A minibinder against a Psychromonas 4Fe-4S ferredoxin-type domain-containing protein

The surface covered by the binder was a mostly helical face of a 4Fe-4S ferredoxin-type domain-containing protein from an unclassified Psychromonas, where aliphatic and aromatic side chains lay alongside lysines and arginines. The 93-residue minibinder met it mainly through helix 1, with help from helices 2 and 4. All structures and binding changes here came from computation, not experiment.

Target sequence: MRKKPDCKTAMLNIITLVKEYFPFEDSNINICGDTCVGCPKKSIELVETEIMHWESALACGETPTFKDISGFAKLCKNVRRGLVRNGLLS

Starting binder: NKNLSSKEKFLIAIIDALLAELEKIREEDEEIEEEEKEFVINAARDTYKDTEDEEALKEFEKMAEKYKKIKSAKEFAELISEGLSKLIDKILQ

Predicted starting complex, target first:
């Protein structure tokens, strides 16, 4: 039987997946030419900023609200889609 | 042992986060406010869309008309959570 996480763990799970799959170290996000859709570098920077914020908040014992989780998930989903379209993520 | 794609892993993690929050709503609120109800319904809809399962999305939209009429936070959270749990089970199969 699959175990259901609490809200804190649920947010940490999303963060862990983002760190695993997003190409934060890939220099190709800095070399996108005129063919790029959106701005992959700026999108990745937004996600990094949110991760830093949530990791700090969670370490201090804060519990994310429903809106916090939904907002972060939506950001990650949108950025993932852009990365896939630009060939920066499978 | 099923090999999940990164997309499937993200989707499951997002659904689990929604289920965790719905449990808080079930425990803490007596009635759910219309603004919060709409926000939750829209968040759930996004996860159904992300599955790209047109049948599941159609079923969700029918149930959403019922969800909009529910005032009890417990009843609302229980019904949406039931649907989301079935969606996870389907993804894991």
């Amino acid at each position: 039987m699959r175990k259901k996480p609490d809200c804190k763990t649920a947010m940490l799970n999303i963060i862990t997946l983002v760190k695993e799959y997003f190409p934060f170290e890939d220099s190709n996000i800095n070399i996108c030419g005129d063919t790029c859709v959106g701005c992959p570098k700026k999108s990745i920077e937004l996600v990094e900023t949110e991760i830093m914020h949530w990791e700090s908040a969670l370490a201090c014992g804060e519990t994310p609200t429903f809106k916090d989780i939904s907002g972060f998930a939506k950001l990650c989903k949108n950025v993932r889609r852009g990365l896939v379209r630009n060939g920066l993520l499978s | 042992n099923k090999n999940l794609s990164s997309k499937e892993k993200f989707l499951i993690a997002i659904i689990d986060a929604l289920l965790a929050e719905l449990e808080k709503i079930r425990e803490e609120d007596e009635e759910i406010e219309e603004e919060e109800k709409e926000f939750v319904i829209n968040a759930a809809r996004d996860t159904y869309k992300d599955t790209e399962d047109e049948e599941a999305l159609k079923e969700f939209e029918k149930m959403a008309e019922k969800y909009k009429k529910i005032k009890s936070a417990k009843e609302f959270a229980e019904l949406i959570s039931e649907g989301l749990s079935k969606l996870i089970d389907k993804i894991l199969q």

Each candidate was made from, and compared with, the template, meaning the best design up to that point.

With Ser85 to Tyr engineered into binder helix 4, the target was predicted to find an essentially unchanged partner. Serine had made no lasting contact, and the larger ring only grazed target Pro5. Contacts along binder helix 1 shifted to no net advantage, and the swap was dropped.

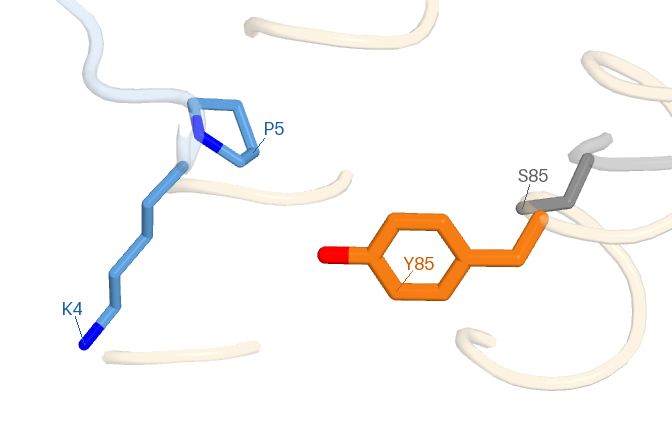
Ser85 to Tyr near target Lys4 and Pro5, with the old side chain gray, the new one orange and target residues blue. Here and below, any dashes link polar atoms that lie close in one sampled model; only those that persist from model to model count as bonds in the text.

For the candidate combining Phe10 to Ile, Asp50 to Met and Leu92 to Ile, the modelled interaction suffered severely. Phe10, in helix 1, had rested against target Leu17, Val18, Tyr21, Phe22 and Arg80. Asp50, in helix 2, had formed a salt bridge with target Lys77, while Leu92, in helix 4, had only brushed target Arg2. The candidate could not be placed reliably, so the lost ring and charge were no more than plausible causes.

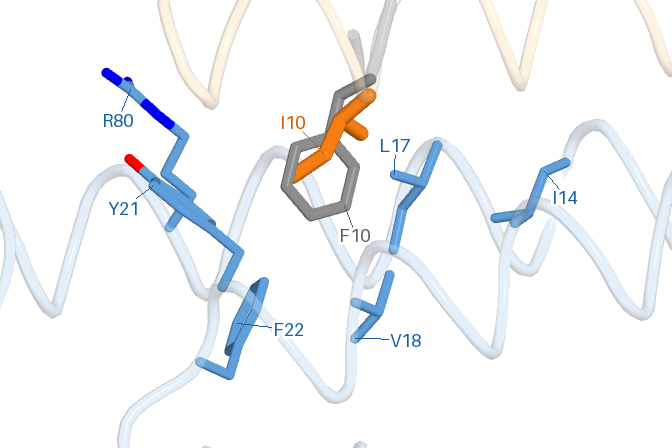
Phe10 to Ile among target Ile14, Leu17, Val18, Tyr21, Phe22 and Arg80.

Relative to the template, Ile12 to Glu in helix 1 made a roughly equivalent binder in the prediction. Isoleucine had hardly reached target Arg2, whereas glutamate lay against it and formed a salt bridge. Exposed charge pairs often gain little because water competes for both partners, which may have applied here. Ile12 stayed.

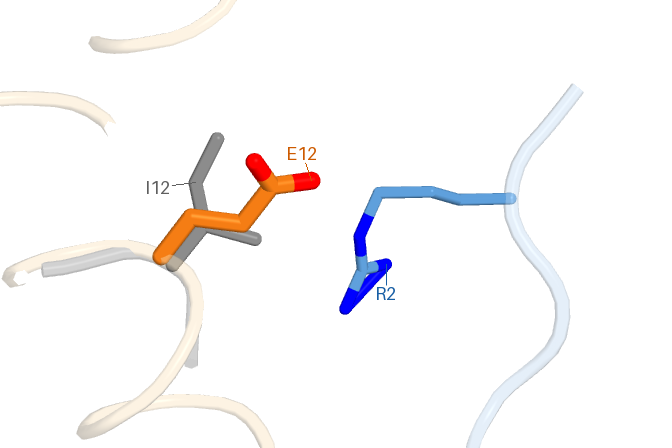
Ile12 to Glu beside target Arg2.

With Phe10 to Ile, Ile12 to Val and Ala20 to Val built into helix 1, the target was expected to find the binder a looser partner. Of the ring's broad contacts, Ile10 kept only target Leu17. Val12 still just skimmed target Arg2, and Val20 gave up alanine's fit against target Asp6 and Cys7 for glancing contact with Lys4 and Pro5. Lost packing at position 10 or 20 could have been responsible, and the set was discarded.

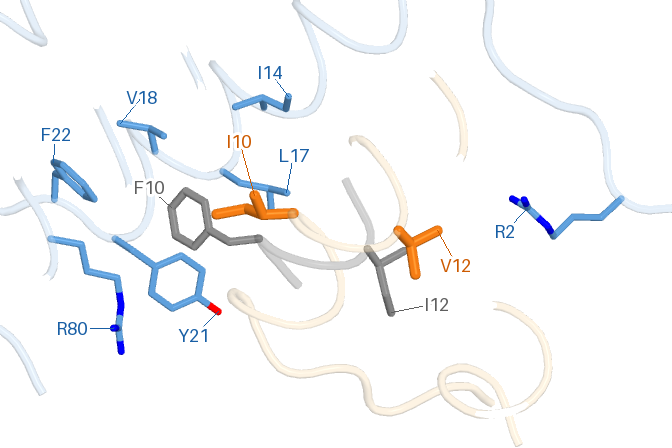
Phe10 to Ile and Ile12 to Val, with target residues including Arg2, Leu17, Tyr21 and Arg80.

The computed interaction between the target and the Glu21 to Ile candidate was largely unaffected. This helix 1 position kept target Phe66 and added Ile69, but binder Leu18 lost Phe66 and binder Lys9 lost its hydrogen bond to target Tyr21. The gains and losses may have cancelled, and the template stood.

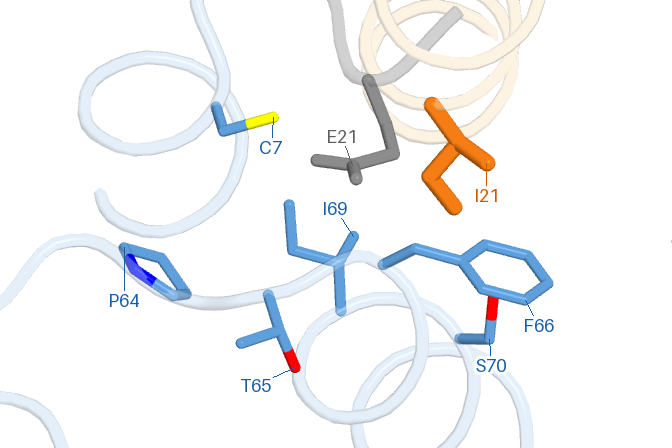
Glu21 to Ile near target Cys7, Thr65, Phe66 and Ile69.

Compared with the template, Ala17 to Leu, Leu19 to Gln and Ala20 to Val gave a far poorer predicted binder. On helix 1, Ala17 had touched target Ile69, Leu19 target Lys4, and Ala20 target Asp6 and Cys7. No trustworthy arrangement of the new complex emerged. Larger side chains may have crowded the alanine sites, although the polar glutamine could also have contributed.

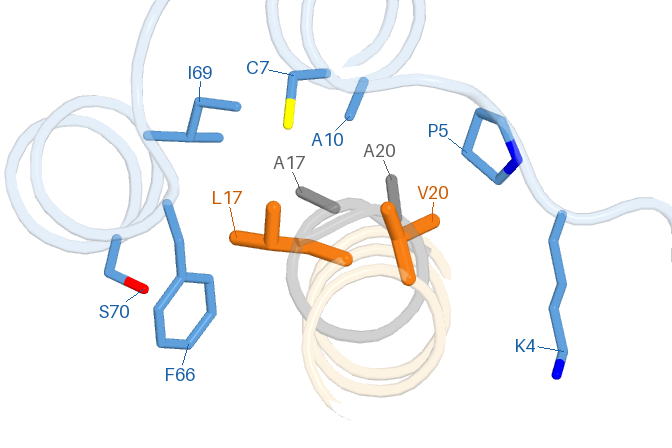
Ala17 to Leu and Ala20 to Val, with target residues including Cys7, Ala10, Phe66 and Ile69.

Once Ala13 to Leu was introduced into helix 1, the target was predicted to find a tighter partner. Alanine had scarcely reached target Ile14 and Leu17, while leucine nestled against both and against target Asn13, probably filling spare hydrophobic space. Binder Glu35 also gained a salt bridge with target Lys67. This candidate became the template.

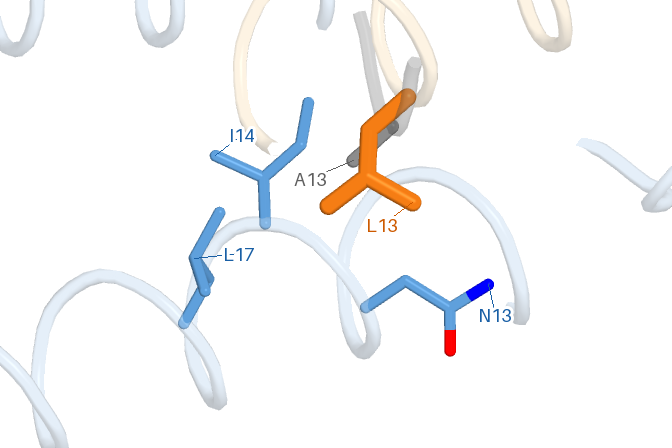
Ala13 to Leu facing target Asn13, Ile14 and Leu17.

With Leu18 to Tyr in helix 1, the modelled interaction benefited. Leucine had met only target Phe66, whereas tyrosine extended across Phe66, Ile69 and Ser70. A ring with a polar tip seemed suited to this hydrophobic patch edged by serine. The swap was carried forward, even though the salt bridge from binder Glu35 disappeared.

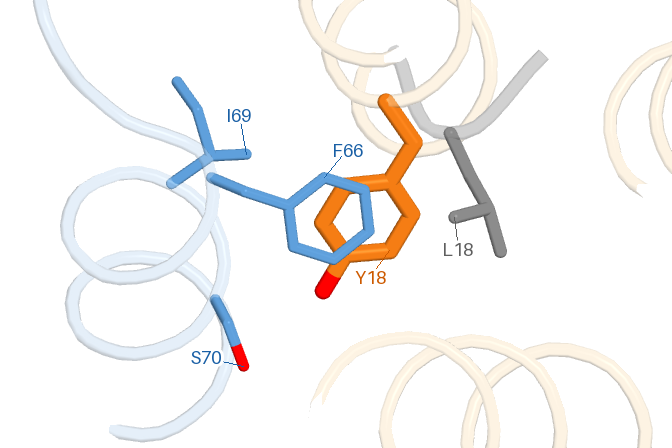
Leu18 to Tyr beside target Phe66, Ile69 and Ser70.

Against the updated template, Val40 to Ile in helix 2 was computed to give a comparable binder. Both side chains leaned on target Phe66, and the extra carbon found no new partner. Valine was retained.

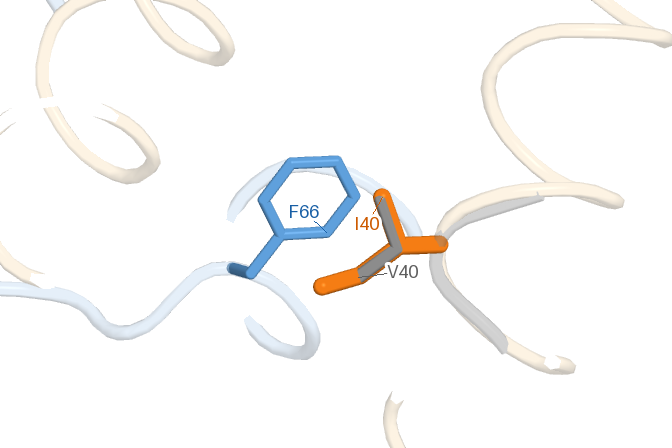
Val40 to Ile next to target Phe66.

With Ile88 to Tyr placed in helix 4, the target was expected to find much the same partner. Tyrosine lay along target Arg2 as isoleucine had, so the ring apparently offered nothing extra and was not adopted.

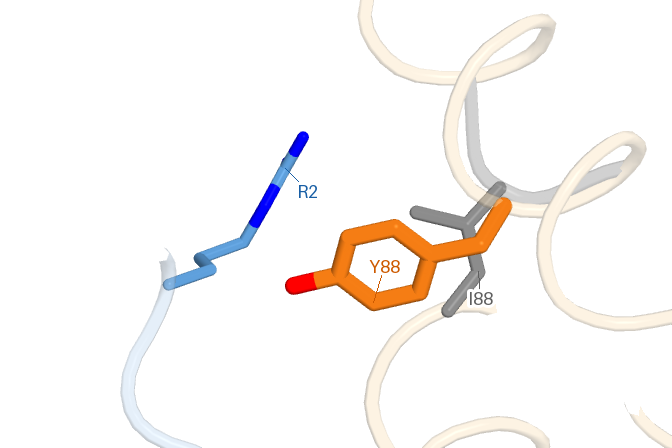
Ile88 to Tyr alongside target Arg2.

For the candidate carrying Phe10 to Leu and Glu21 to Ala in helix 1 and Thr47 to Leu in helix 2, the predicted interaction benefited. In the template, Phe10 had by then settled against target Leu17, Ala73 and Cys76, of which leucine kept only Leu17. Glu21 had touched target Cys7, Thr65 and Phe66 and hydrogen bonded to the Phe66 backbone, while alanine simply rested on Phe66. Leu47 brushed target Lys77, where threonine had made no stable contact.

Elsewhere, binder Ile14 gained target Lys77, and binder Lys7 came against target Arg80 despite their like charges. The contacts did not clearly explain the gain, and no swap could be credited alone. All three entered the template.

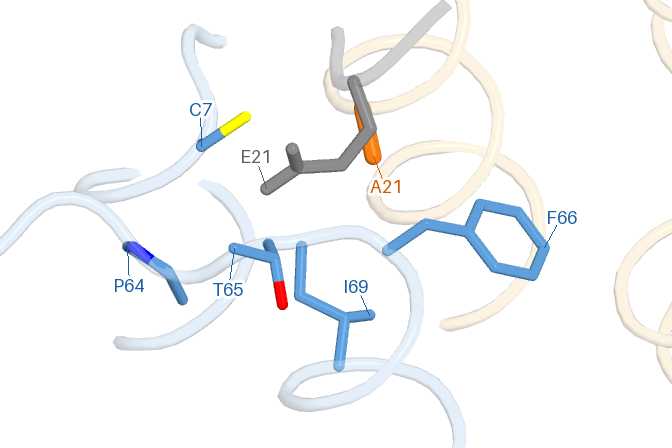
Glu21 to Ala near target Cys7, Thr65, Phe66 and Ile69.

Relative to that template, Phe39 to Trp in helix 2 made an equivalent binder in the modelling. Phenylalanine had covered target Phe66, Lys67 and Ser70. Tryptophan kept Phe66 and Lys67 and hydrogen bonded to Ser70, but binder Tyr18 lost its own hydrogen bond to that serine. This looked like an even trade, and Phe39 remained.

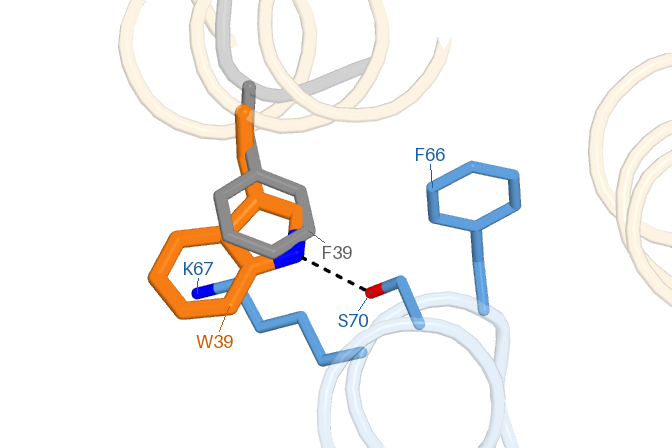
Phe39 to Trp with target Phe66, Lys67 and Ser70.

When Phe39 to Asn was engineered in, the target was predicted to find a practically unchanged partner. The small polar side chain only skimmed target Phe66, Lys67 and Ser70, suggesting that the ring's packing was dispensable. Binder Tyr18 gained target Ala73 and lost its hydrogen bond to Ser70. The template was kept.

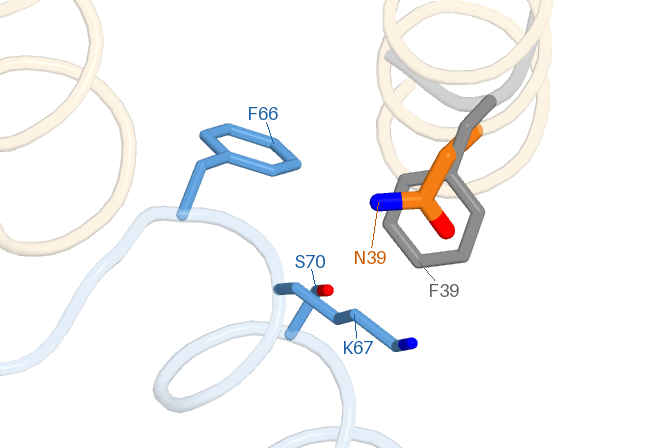
Phe39 to Asn with target Phe66, Lys67 and Ser70.

With Ser6 to Ala and Leu22 to Ile in helix 1, plus Phe39 to Val, the computed interaction was essentially unaffected. Position 6 still met target Tyr21 and position 22 still met target Phe66, while Val39 retained only Phe66. This again suggested tolerance at position 39, and none of the swaps was taken up.

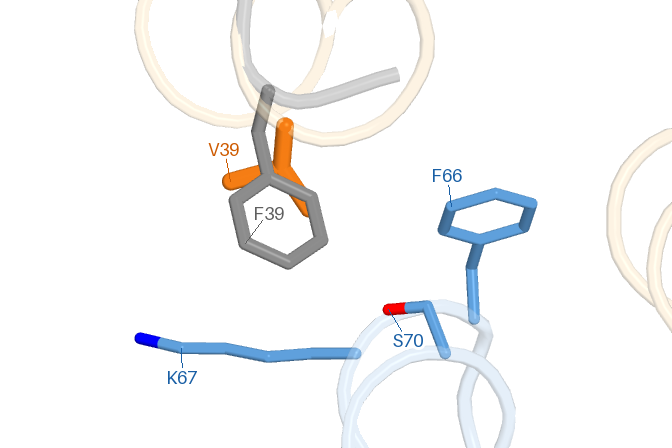
Phe39 to Val with target Phe66, Lys67 and Ser70.

Set against the template, Lys9 to Leu in helix 1 yielded a binder of similar predicted strength. Leucine sat on target Leu17 as lysine had, presumably standing in for its hydrocarbon stem. Lysine stayed.

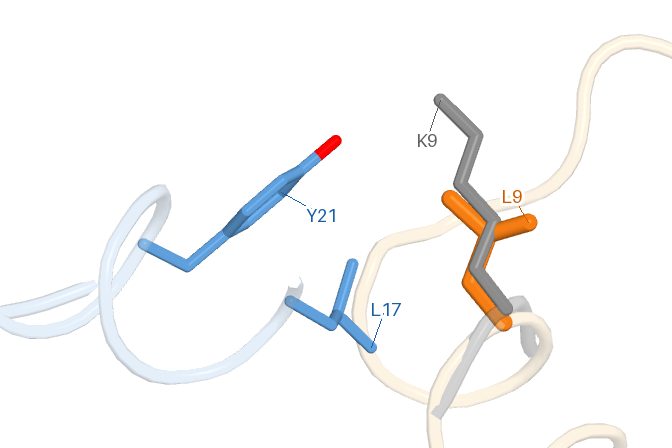
Lys9 to Leu near target Leu17 and Tyr21.

With Lys9 to Tyr built in, the target was expected to find a partner neither tighter nor looser. The ring likewise rested on target Leu17, so neither charge nor aromaticity appeared to matter much there, and the swap was left out.

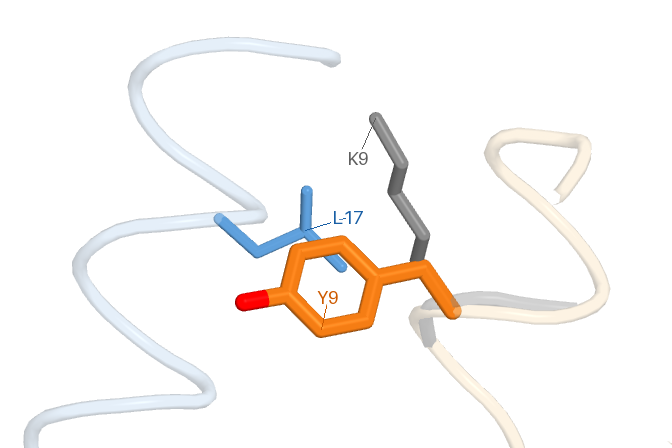
Lys9 to Tyr beside target Leu17.

The best design overall carried Phe10 to Leu, Ala13 to Leu, Leu18 to Tyr, Glu21 to Ala and Thr47 to Leu. It was predicted to bind far better than the start, with a confidently modelled interface.

Final binder: NKNLSSKEKLLILIIDAYLAALEKIREEDEEIEEEEKEFVINAARDLYKDTEDEEALKEFEKMAEKYKKIKSAKEFAELISEGLSKLIDKILQ

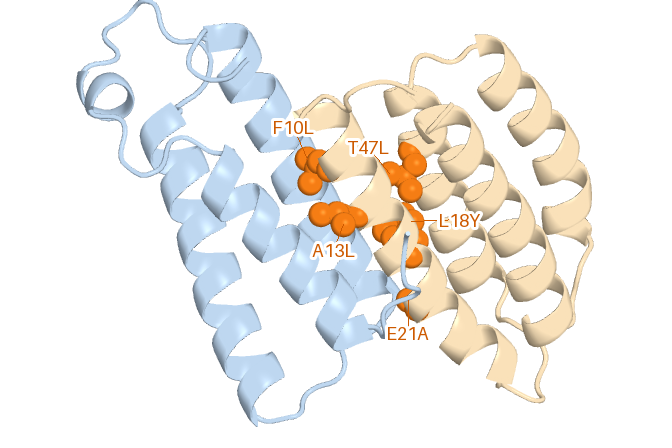
The whole final complex, with the target pale blue, the binder pale orange and side chains that differ from the start as orange spheres.

The predictions favored a binder whose helix 1 carried a largely hydrophobic interface. The clearest preferences were leucine at 13, against target Asn13, Ile14 and Leu17, and tyrosine at 18, across target Phe66, Ile69 and Ser70. Binder Ile14 spanned target Ile14, Ala73 and Lys77, while binder Ala21, Leu22, Val40 and Ala43 gathered around target Phe66. Binder Leu10, Ala21 and Leu47 were supported only as a set. Acidic side chains met the target's basic ones, binder Asp16 pairing with Arg2 and binder Asp50 with Lys77 and Arg81.

The swaps tried at binder positions 6, 9, 22, 39, 40, 85 and 88 made little predicted difference, as did an added salt bridge from position 12. The predictions disfavored combinations that put isoleucine at 10, enlarged Ala17 or Ala20, made Leu19 polar or removed the charge of Asp50, although none of these changes was tested alone.